# A nanobody against an ArsC/Spx/MgsR family protein

The binder covers a mostly helical surface of an ArsC/Spx/MgsR family protein from Lactococcus garvieae, where aromatic and aliphatic side chains lie beside charged ones. All structures and effects on binding here come from a prediction model's assessment of the interface, and none is measured.

Target sequence: MIYIYCDKSDNRFQKSVVWLQDHKLDFSIINPRSITTDLIFQALRVSENGFDDLLIPFEKMSSEKKEIYQFFCDDSMPVSTLLSVLRYTPMLMKSPMIFDDKNLMTGFDEYEIRKFLPRAYRELTRFR

Starting nanobody: QVQLQESGGGLVQSGGSLRLSCAASRNSGGLFLYGWYRQAPGNQRELVASIVGAVSRVYVDSVKGRFTISRDIAENTVYLQMNSLNPEDTAVYYCKGYNSVDGDLDAYWGKGTQVTVSS

Backbone model:
């Protein structure tokens, strides 16, 4: 299942939706009210650089967001706690955030989004 | 509307103890209680203790070992246990919470509760 997390509909979210629809891919839209710690954990597990891949740039954070961000600077902080922080403050996450069980993309990139195509589509019709 | 209510302040002798409570109304699903700040006369409001999740606690150095922050998720309440109080702890203590509104993060404050420590 492909998930698109989005806090506000913008051009990058719209491009992502249109691209997935044009390629006949099923997806589910997740918003701040419907995001869960399990979905955040799924995005985290497929990230290359951990929470840094999920969080908005520090220079774009308000003072309130920076105060919460300090929890991510503490190496002793349990992952389960950090997932809960993001569940209650989802605006600290990048938007759009597109992921499945193998891939994560933040924002829109017309070449990166191709990694969500089914393996059969990207390979000839042989099973695997 | 989100409303925060502090209680437990008062007058106490040096070396004594107080327990502050902060309860939030159940008007919003996006609210979480962050922690406690204090403001003494003529000073800026300062962080005393914060808590996120079940166990992630931060304290200002001057209260470490004397103050303990905790929460009761079922009662939507955060507590500050203050032991070994001294006159320098005299201040108005404020509870702070956060609420998510339309992809932003809004801070909410209680009205404050006075703590006075006599020598």
């Amino acid at each position: 299942m492909i998930y698109i997390y989005c806090d506000k509909s913008d051009n990058r979210f719209q491009k992502s939706v249109v691209w997935l629809q044009d390629h006949k891919l099923d997806f589910s839209i997740i918003n701040p009210r419907s995001i869960t710690t399990d979905l955040i954990f799924q995005a985290l597990r497929v990230s290359e650089n951990g929470f840094d891949d999920l969080l908005i740039p520090f220079e774009k954070m308000s003072s309130e967001k920076k105060e919460i961000y300090q929890f991510f600077c503490d190496d002793s902080m349990p992952v389960s706690t950090l997932l809960s922080v993001l569940r209650y403050t989802p605006m600290l996450m990048k938007s759009p955030m597109i992921f499945d069980d193998k891939n994560l993309m933040t924002g829109f990139d017309e070449y990166e989004i191709r990694k969500f195509l089914p393996r059969a589509y990207r390979e000839l019709t042989r099973f695997r | 509307q989100v409303q925060l209510q502090e209680s437990g302040g008062g007058l106490v002798q040096s070396g004594g103890s107080l327990r502050l409570s902060c309860a939030a109304s159940r008007n919003s699903g996006g609210l979480f209680l962050y922690g406690w700040y204090r403001q003494a006369p003529g000073n800026q409001r300062e962080l005393v203790a914060s808590i996120v999740g079940a166990v992630s606690r931060v304290y200002v150095d001057s209260v470490k070992g004397r103050f303990t922050i905790s929460r009761d998720i079922a009662e939507n309440t955060v507590y500050l246990q203050m032991n070994s109080l001294n006159p320098e702890d005299t201040a108005v203590y404020y509870c702070k919470g956060y609420n998510s509104v339309d992809g932003d993060l809004d801070a909410y404050w209680g009205k404050g509760t006075q703590v006075t420590v006599s020598s």

Numbering runs sequentially along each chain, with no antibody scheme. Each step swaps binder residues in the parent, the best design so far. The starting design has no reliable pose, so its contacts are unknown.

## The three CDR loops

Step 1. What happens when Gly103 goes to Asp and Leu105 to Tyr, both in CDR3?

Prediction: Binding is reduced. The pose stays uncertain, so contacts cannot explain why.

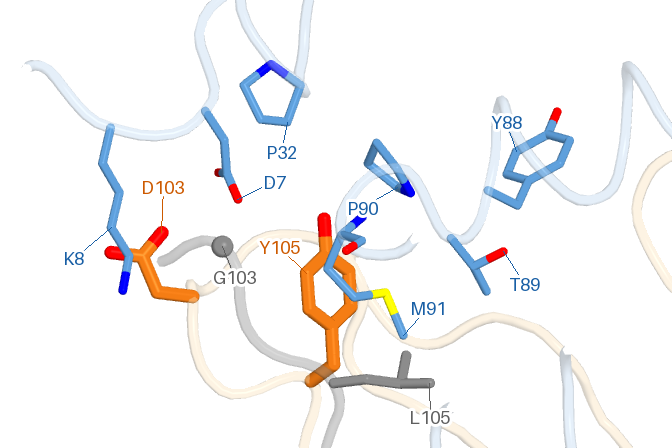
Gly103 to Asp and Leu105 to Tyr near target Lys8 and Met91, with old side chains gray, new ones orange and target residues blue. Each close-up shows one of several predicted models, with close polar atoms joined by dashes; the discussion ignores those that don't recur across predictions.

Step 2. What about Asp102 to Tyr with Leu105 to Glu, which moves a negative charge along CDR3?

Prediction: The pair is expected to hurt. No dependable pose emerges, and neither swap can be singled out.

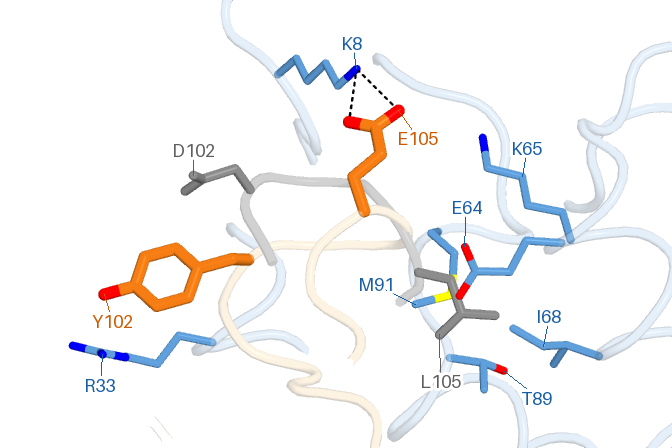
Asp102 to Tyr and Leu105 to Glu near target Lys8, Glu64 and Ile68.

Step 3. How do Tyr98 to Arg and Ser100 to Phe fare in the same loop?

Prediction: Binding is reduced, with the binder's placement still unresolved.

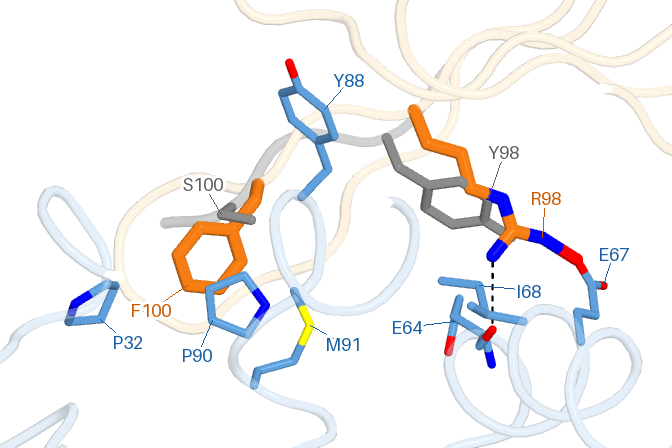
Tyr98 to Arg and Ser100 to Phe near target Glu67 and Met91.

Step 4. Does Val52 to Leu, a slight lengthening in CDR2, matter?

Prediction: Binding is essentially unchanged, and the model still cannot place the binder with confidence.

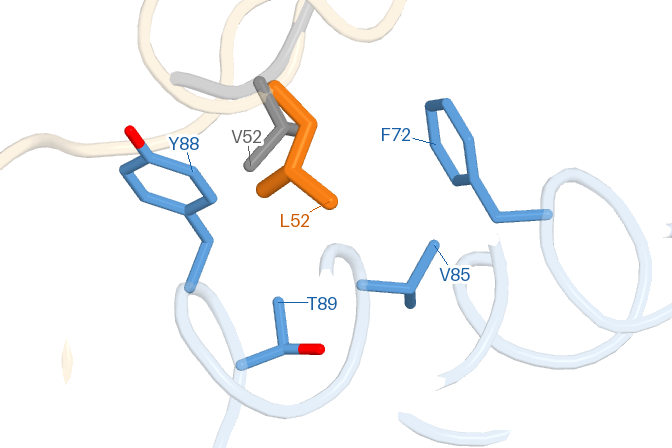
Val52 to Leu near target Phe72 and Tyr88, with the old binder laid onto the new pose.

Step 5. What does Tyr34 to Asn do in CDR1?

Prediction: Trading the ring for a small amide is expected to hurt, though there is no trustworthy pose to suggest a cause.

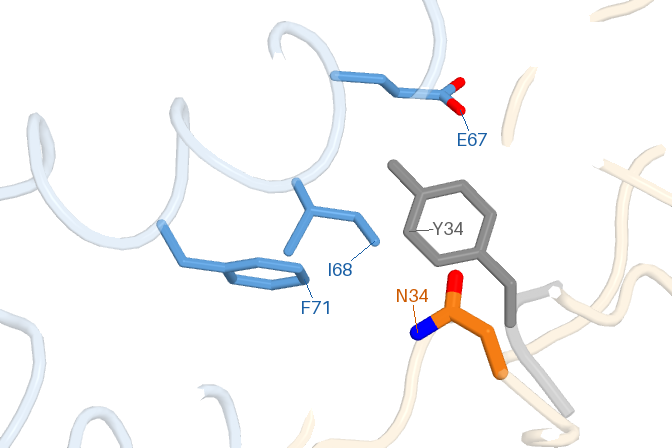
Tyr34 to Asn near target Glu67, Ile68 and Phe71.

Step 6. What follows from Val55 to Asp in CDR2 with Leu105 to Val in CDR3?

Prediction: Binding is improved, and this becomes the parent. Val105 nestles against the target's Glu64, Ile68 and Met91, while Asp55 finds no consistent partner. A compact hydrophobic side chain may suit that spot, but either swap could be responsible.

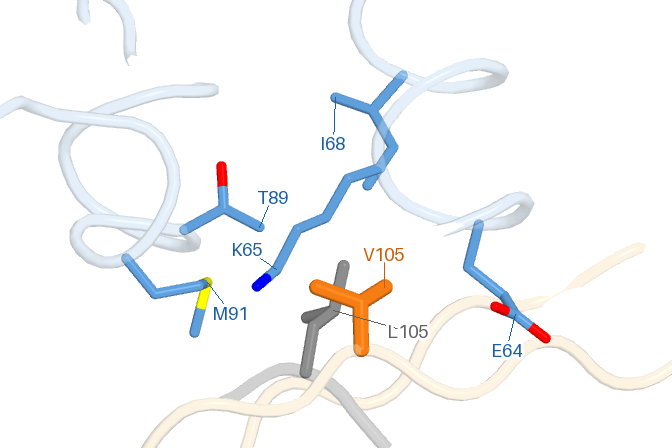
Leu105 to Val near target Glu64, Ile68 and Met91.

## Around the target's aromatic residues

Step 7. Binder Gly53 only grazes the target's Tyr88. What does Gly53 to Gln do?

Prediction: Binding is about the same, so Gly stays. Gln53 rests on Tyr88, but binder Val52 loses the target's Val85, perhaps cancelling any gain.

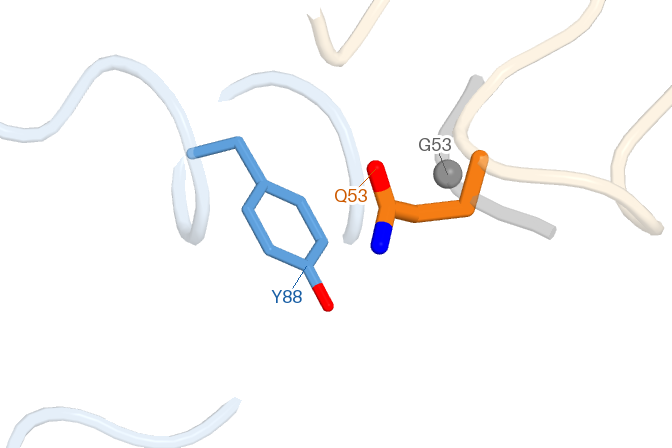
Gly53 to Gln beside target Tyr88.

Step 8. In CDR1, Leu33 leans on the target's Phe71. How does Leu33 to Met compare?

Prediction: Binding is greatly improved, and Met33 is carried forward. It reaches the target's Ile68 and Phe72 as well as Phe71. Binder Phe32 shifts from Tyr88 to Ile68 and Met91, Val58 moves from Met77 to Phe71, and Val52 leaves Ser84. The flexible, unbranched methionine probably fits among the rings and lets the whole interface resettle.

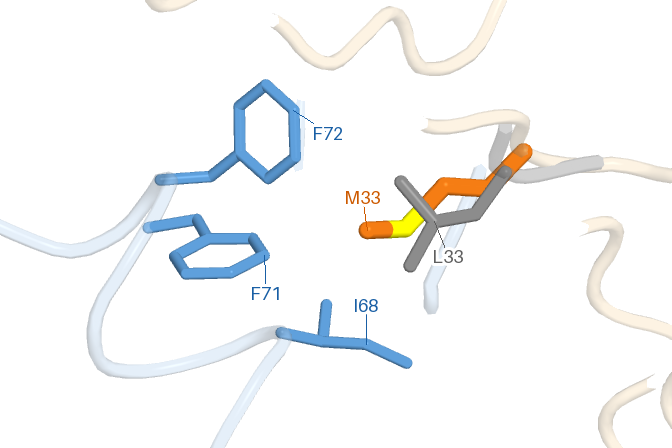
Leu33 to Met near target Ile68, Phe71 and Phe72, with the old binder laid onto the new pose.

Step 9. Ser56 in CDR2 just brushes the target's Phe72 and Val85. What comes of Ser56 to Ile?

Prediction: The swap is expected to help and joins the parent. Ile56 packs against the target's Phe72, Ser84, Val85 and Tyr88, likely covering nonpolar surface that the small, polar serine leaves open.

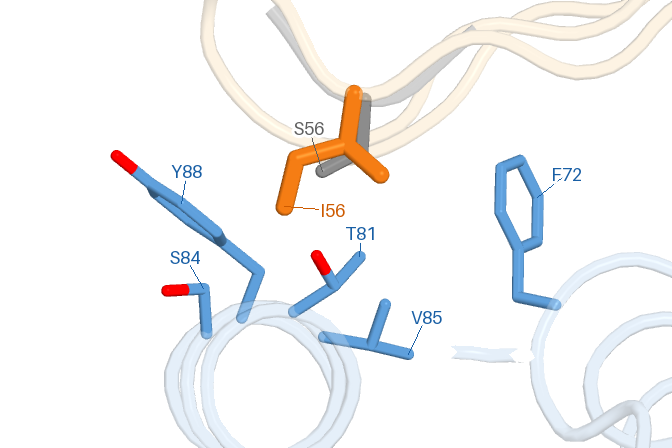
Ser56 to Ile among target Phe72, Ser84, Val85 and Tyr88.

## The charged edge and the hydrophobic centre

Step 10. Ala107 in CDR3 sits against the target's Glu64. What does Ala107 to Ser change?

Prediction: Binding is unchanged, and the parent stands. Ser107 hydrogen-bonds to Glu64, while binder Tyr37 loses its bond to the target's Glu67, possibly an even trade.

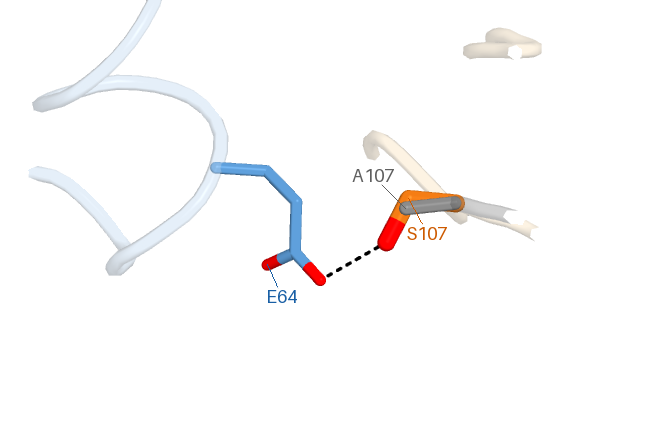
Ala107 to Ser beside target Glu64.

Step 11. Met33 contacts the target's Ile68, Phe71 and Phe72. What about Met33 to Val?

Prediction: Binding is reduced. Val33 loses Phe71 and only skims Ile68, Phe72 and Thr89. Other binder residues trade contacts, with Tyr37 leaving Phe71 and Ile56 leaving Tyr88. Valine seems too short for this site.

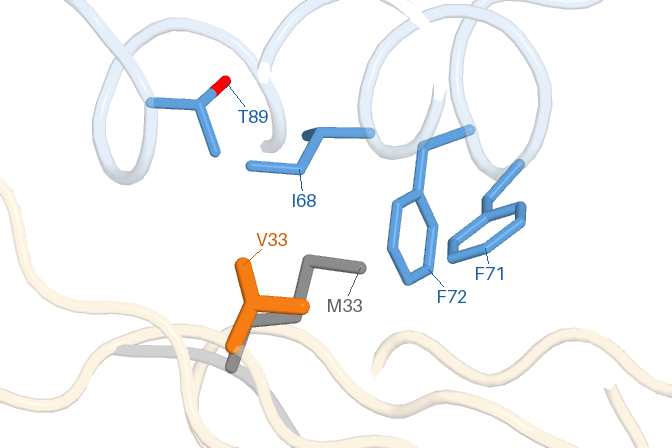
Met33 to Val near target Ile68, Phe71 and Phe72.

Step 12. Binder Tyr98 packs against and hydrogen-bonds to the target's Glu67, and Gly103 makes a backbone hydrogen bond with Lys65. How do Tyr98 to Phe and Gly103 to Asp fare?

Prediction: Together they are expected to hurt. Phe98 touches Glu67 and Ile68 but has no hydroxyl for the bond. Asp103 keeps the backbone bond and forms a salt bridge with the target's Lys8, yet approaches the like-charged Asp7. The lost bond, the repulsion or both may be the cost.

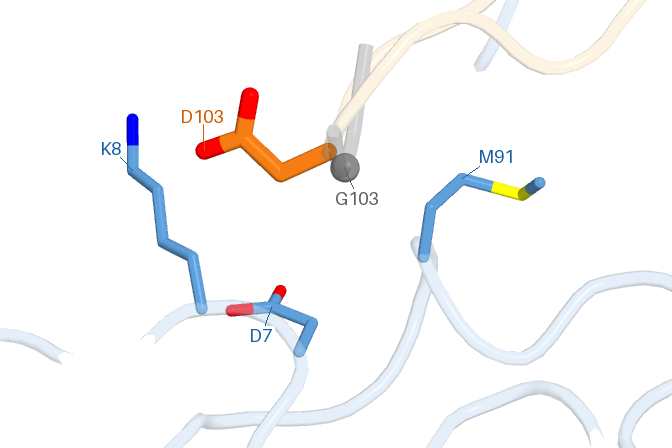
Gly103 to Asp near target Asp7 and Lys8.

Step 13. Gly53 lightly touches the target's Tyr88, and Ala107 meets Glu64. What do Gly53 to Met and Ala107 to His bring?

Prediction: Binding is sharply reduced. Met53 lies on Tyr88 and His107 hydrogen-bonds to Glu64, but binder Tyr37 loses Phe71 and Val105 loses Lys65. Added bulk at either site may shift the binder.

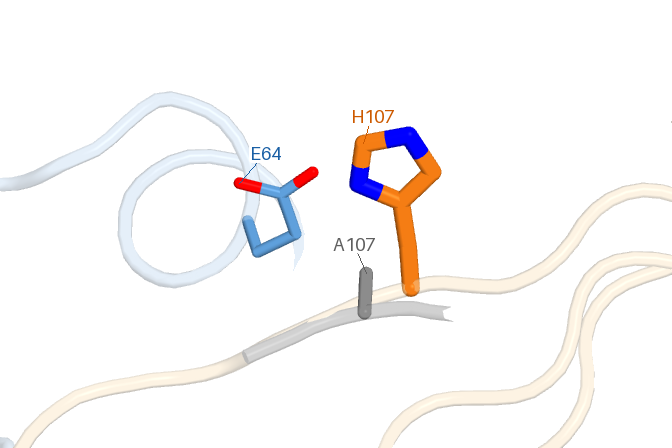
Ala107 to His beside target Glu64.

Step 14. Binder Arg57 hardly reaches the target's Phe72, and Ala107 rests on Glu64. What about Arg57 to Lys with Ala107 to Ser?

Prediction: Binding is much as before, so neither is kept. Lys57 is equally peripheral, and the serine repeats the hydrogen-bond trade of step 10.

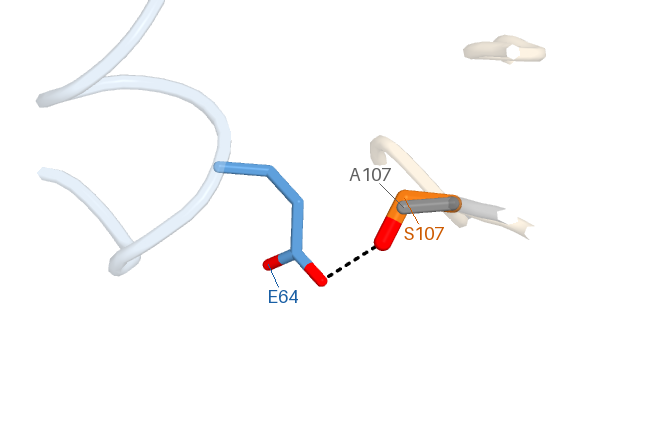
Ala107 to Ser next to target Glu64.

Step 15. Phe32 in CDR1 packs against the target's Ile68, Thr89 and Met91. What is the effect of Phe32 to Tyr?

Prediction: The added hydroxyl is expected to hurt badly. Tyr32 gives up those contacts and merely grazes the target's Tyr88. This largely nonpolar site probably offers the hydroxyl neither room nor a suitable partner.

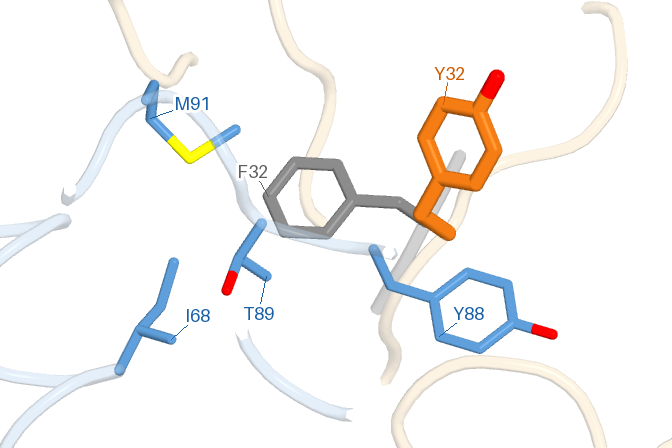
Phe32 to Tyr near target Ile68, Tyr88, Thr89 and Met91.

## Beside the target's Tyr88 and Glu67

Step 16. Ile56 touches the target's Phe72, Ser84, Val85 and Tyr88. Does Ile56 to Leu make a difference?

Prediction: Binding is about unchanged, and Ile stays. Leu56 holds these contacts except Phe72, suggesting that size and hydrophobicity matter more here than branching.

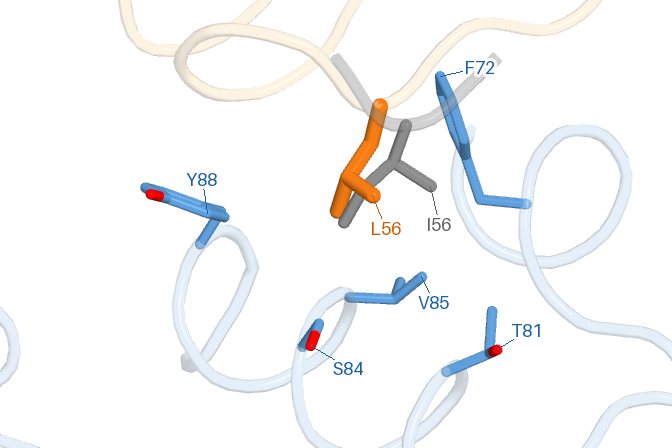
Ile56 to Leu among target Phe72, Ser84, Val85 and Tyr88.

Step 17. Gly53 and Arg57 make only glancing contact with the target's Tyr88 and Phe72, respectively. What do Gly53 to Arg and Arg57 to Tyr do?

Prediction: Binding is reduced. Arg53 lies against Tyr88, Tyr57 stays marginal, and binder Gly103 gains a backbone hydrogen bond with the target's Asp7. These contacts do not explain the decline.

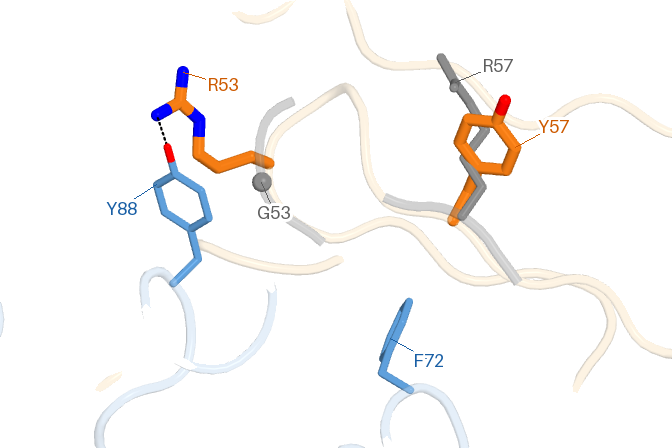
Gly53 to Arg and Arg57 to Tyr near target Phe72 and Tyr88.

Step 18. Tyr98 bonds to and packs against the target's Glu67, while Ser100 brushes Met91. How do Tyr98 to Gln and Ser100 to Asp compare?

Prediction: Binding is greatly reduced, and the pose becomes unreliable. Losing the ring, adding a charge near nonpolar surface, or both could account for it.

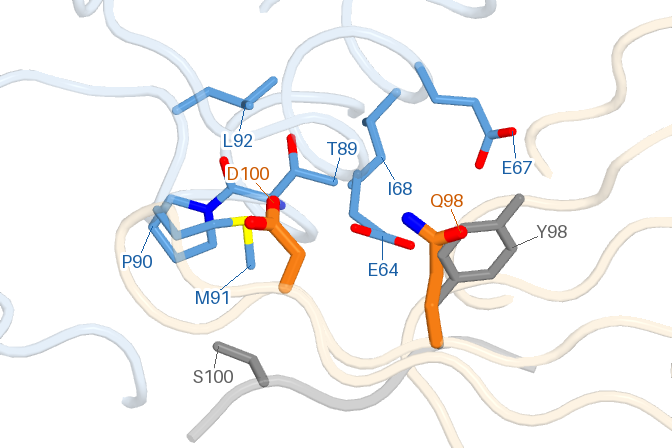
Tyr98 to Gln and Ser100 to Asp near target Glu67 and Met91, with the variant laid onto the parent's pose.

## The whole interface

The best design comes from step 9 and carries Leu33 to Met, Val55 to Asp, Ser56 to Ile and Leu105 to Val. Its predicted binding is far better than the start's, and its modelled interface is confident.

Final nanobody: QVQLQESGGGLVQSGGSLRLSCAASRNSGGLFMYGWYRQAPGNQRELVASIVGADIRVYVDSVKGRFTISRDIAENTVYLQMNSLNPEDTAVYYCKGYNSVDGDVDAYWGKGTQVTVSS

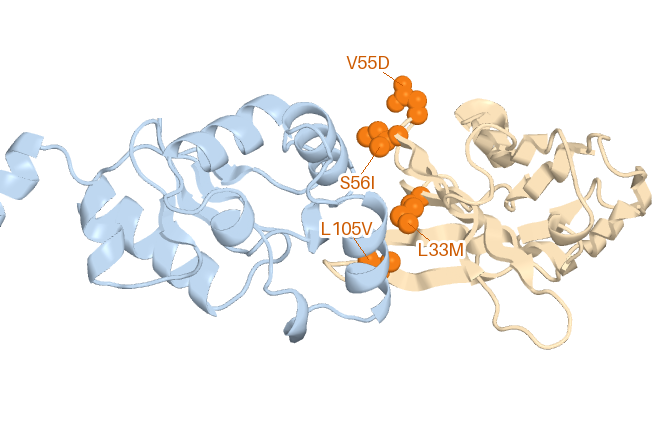
The final complex, with the target pale blue, the binder pale orange and side chains that differ from the start as orange spheres.

The predictions favor hydrophobic cover over the target's Ile68, Phe71, Phe72, Val85, Tyr88 and Met91. On the binder, that means Phe at 32, the long, flexible Met at 33, and Ile or Leu at 56. Val105 also packs here, though its benefit is never separated from that of Asp55. Tyr37, Leu47, Ser50, Val52 and Val58 complete the cover of the two phenylalanines.

At the charged edge, the favored design meets the target's Glu67 with a salt bridge from Lys96 and hydrogen bonds from Tyr37 and Tyr98, and bonds to Lys65 through Gly103. A small Ala or Ser at 107 suits the target's Glu64.

The predictions argue most directly against Tyr at 32 and Val at 33. Replacing Tyr98, or placing Asp at 103 or His at 107, looks risky, though these appear only in paired swaps. No design with a longer side chain at 53 improves predicted binding, so added contact alone is not enough.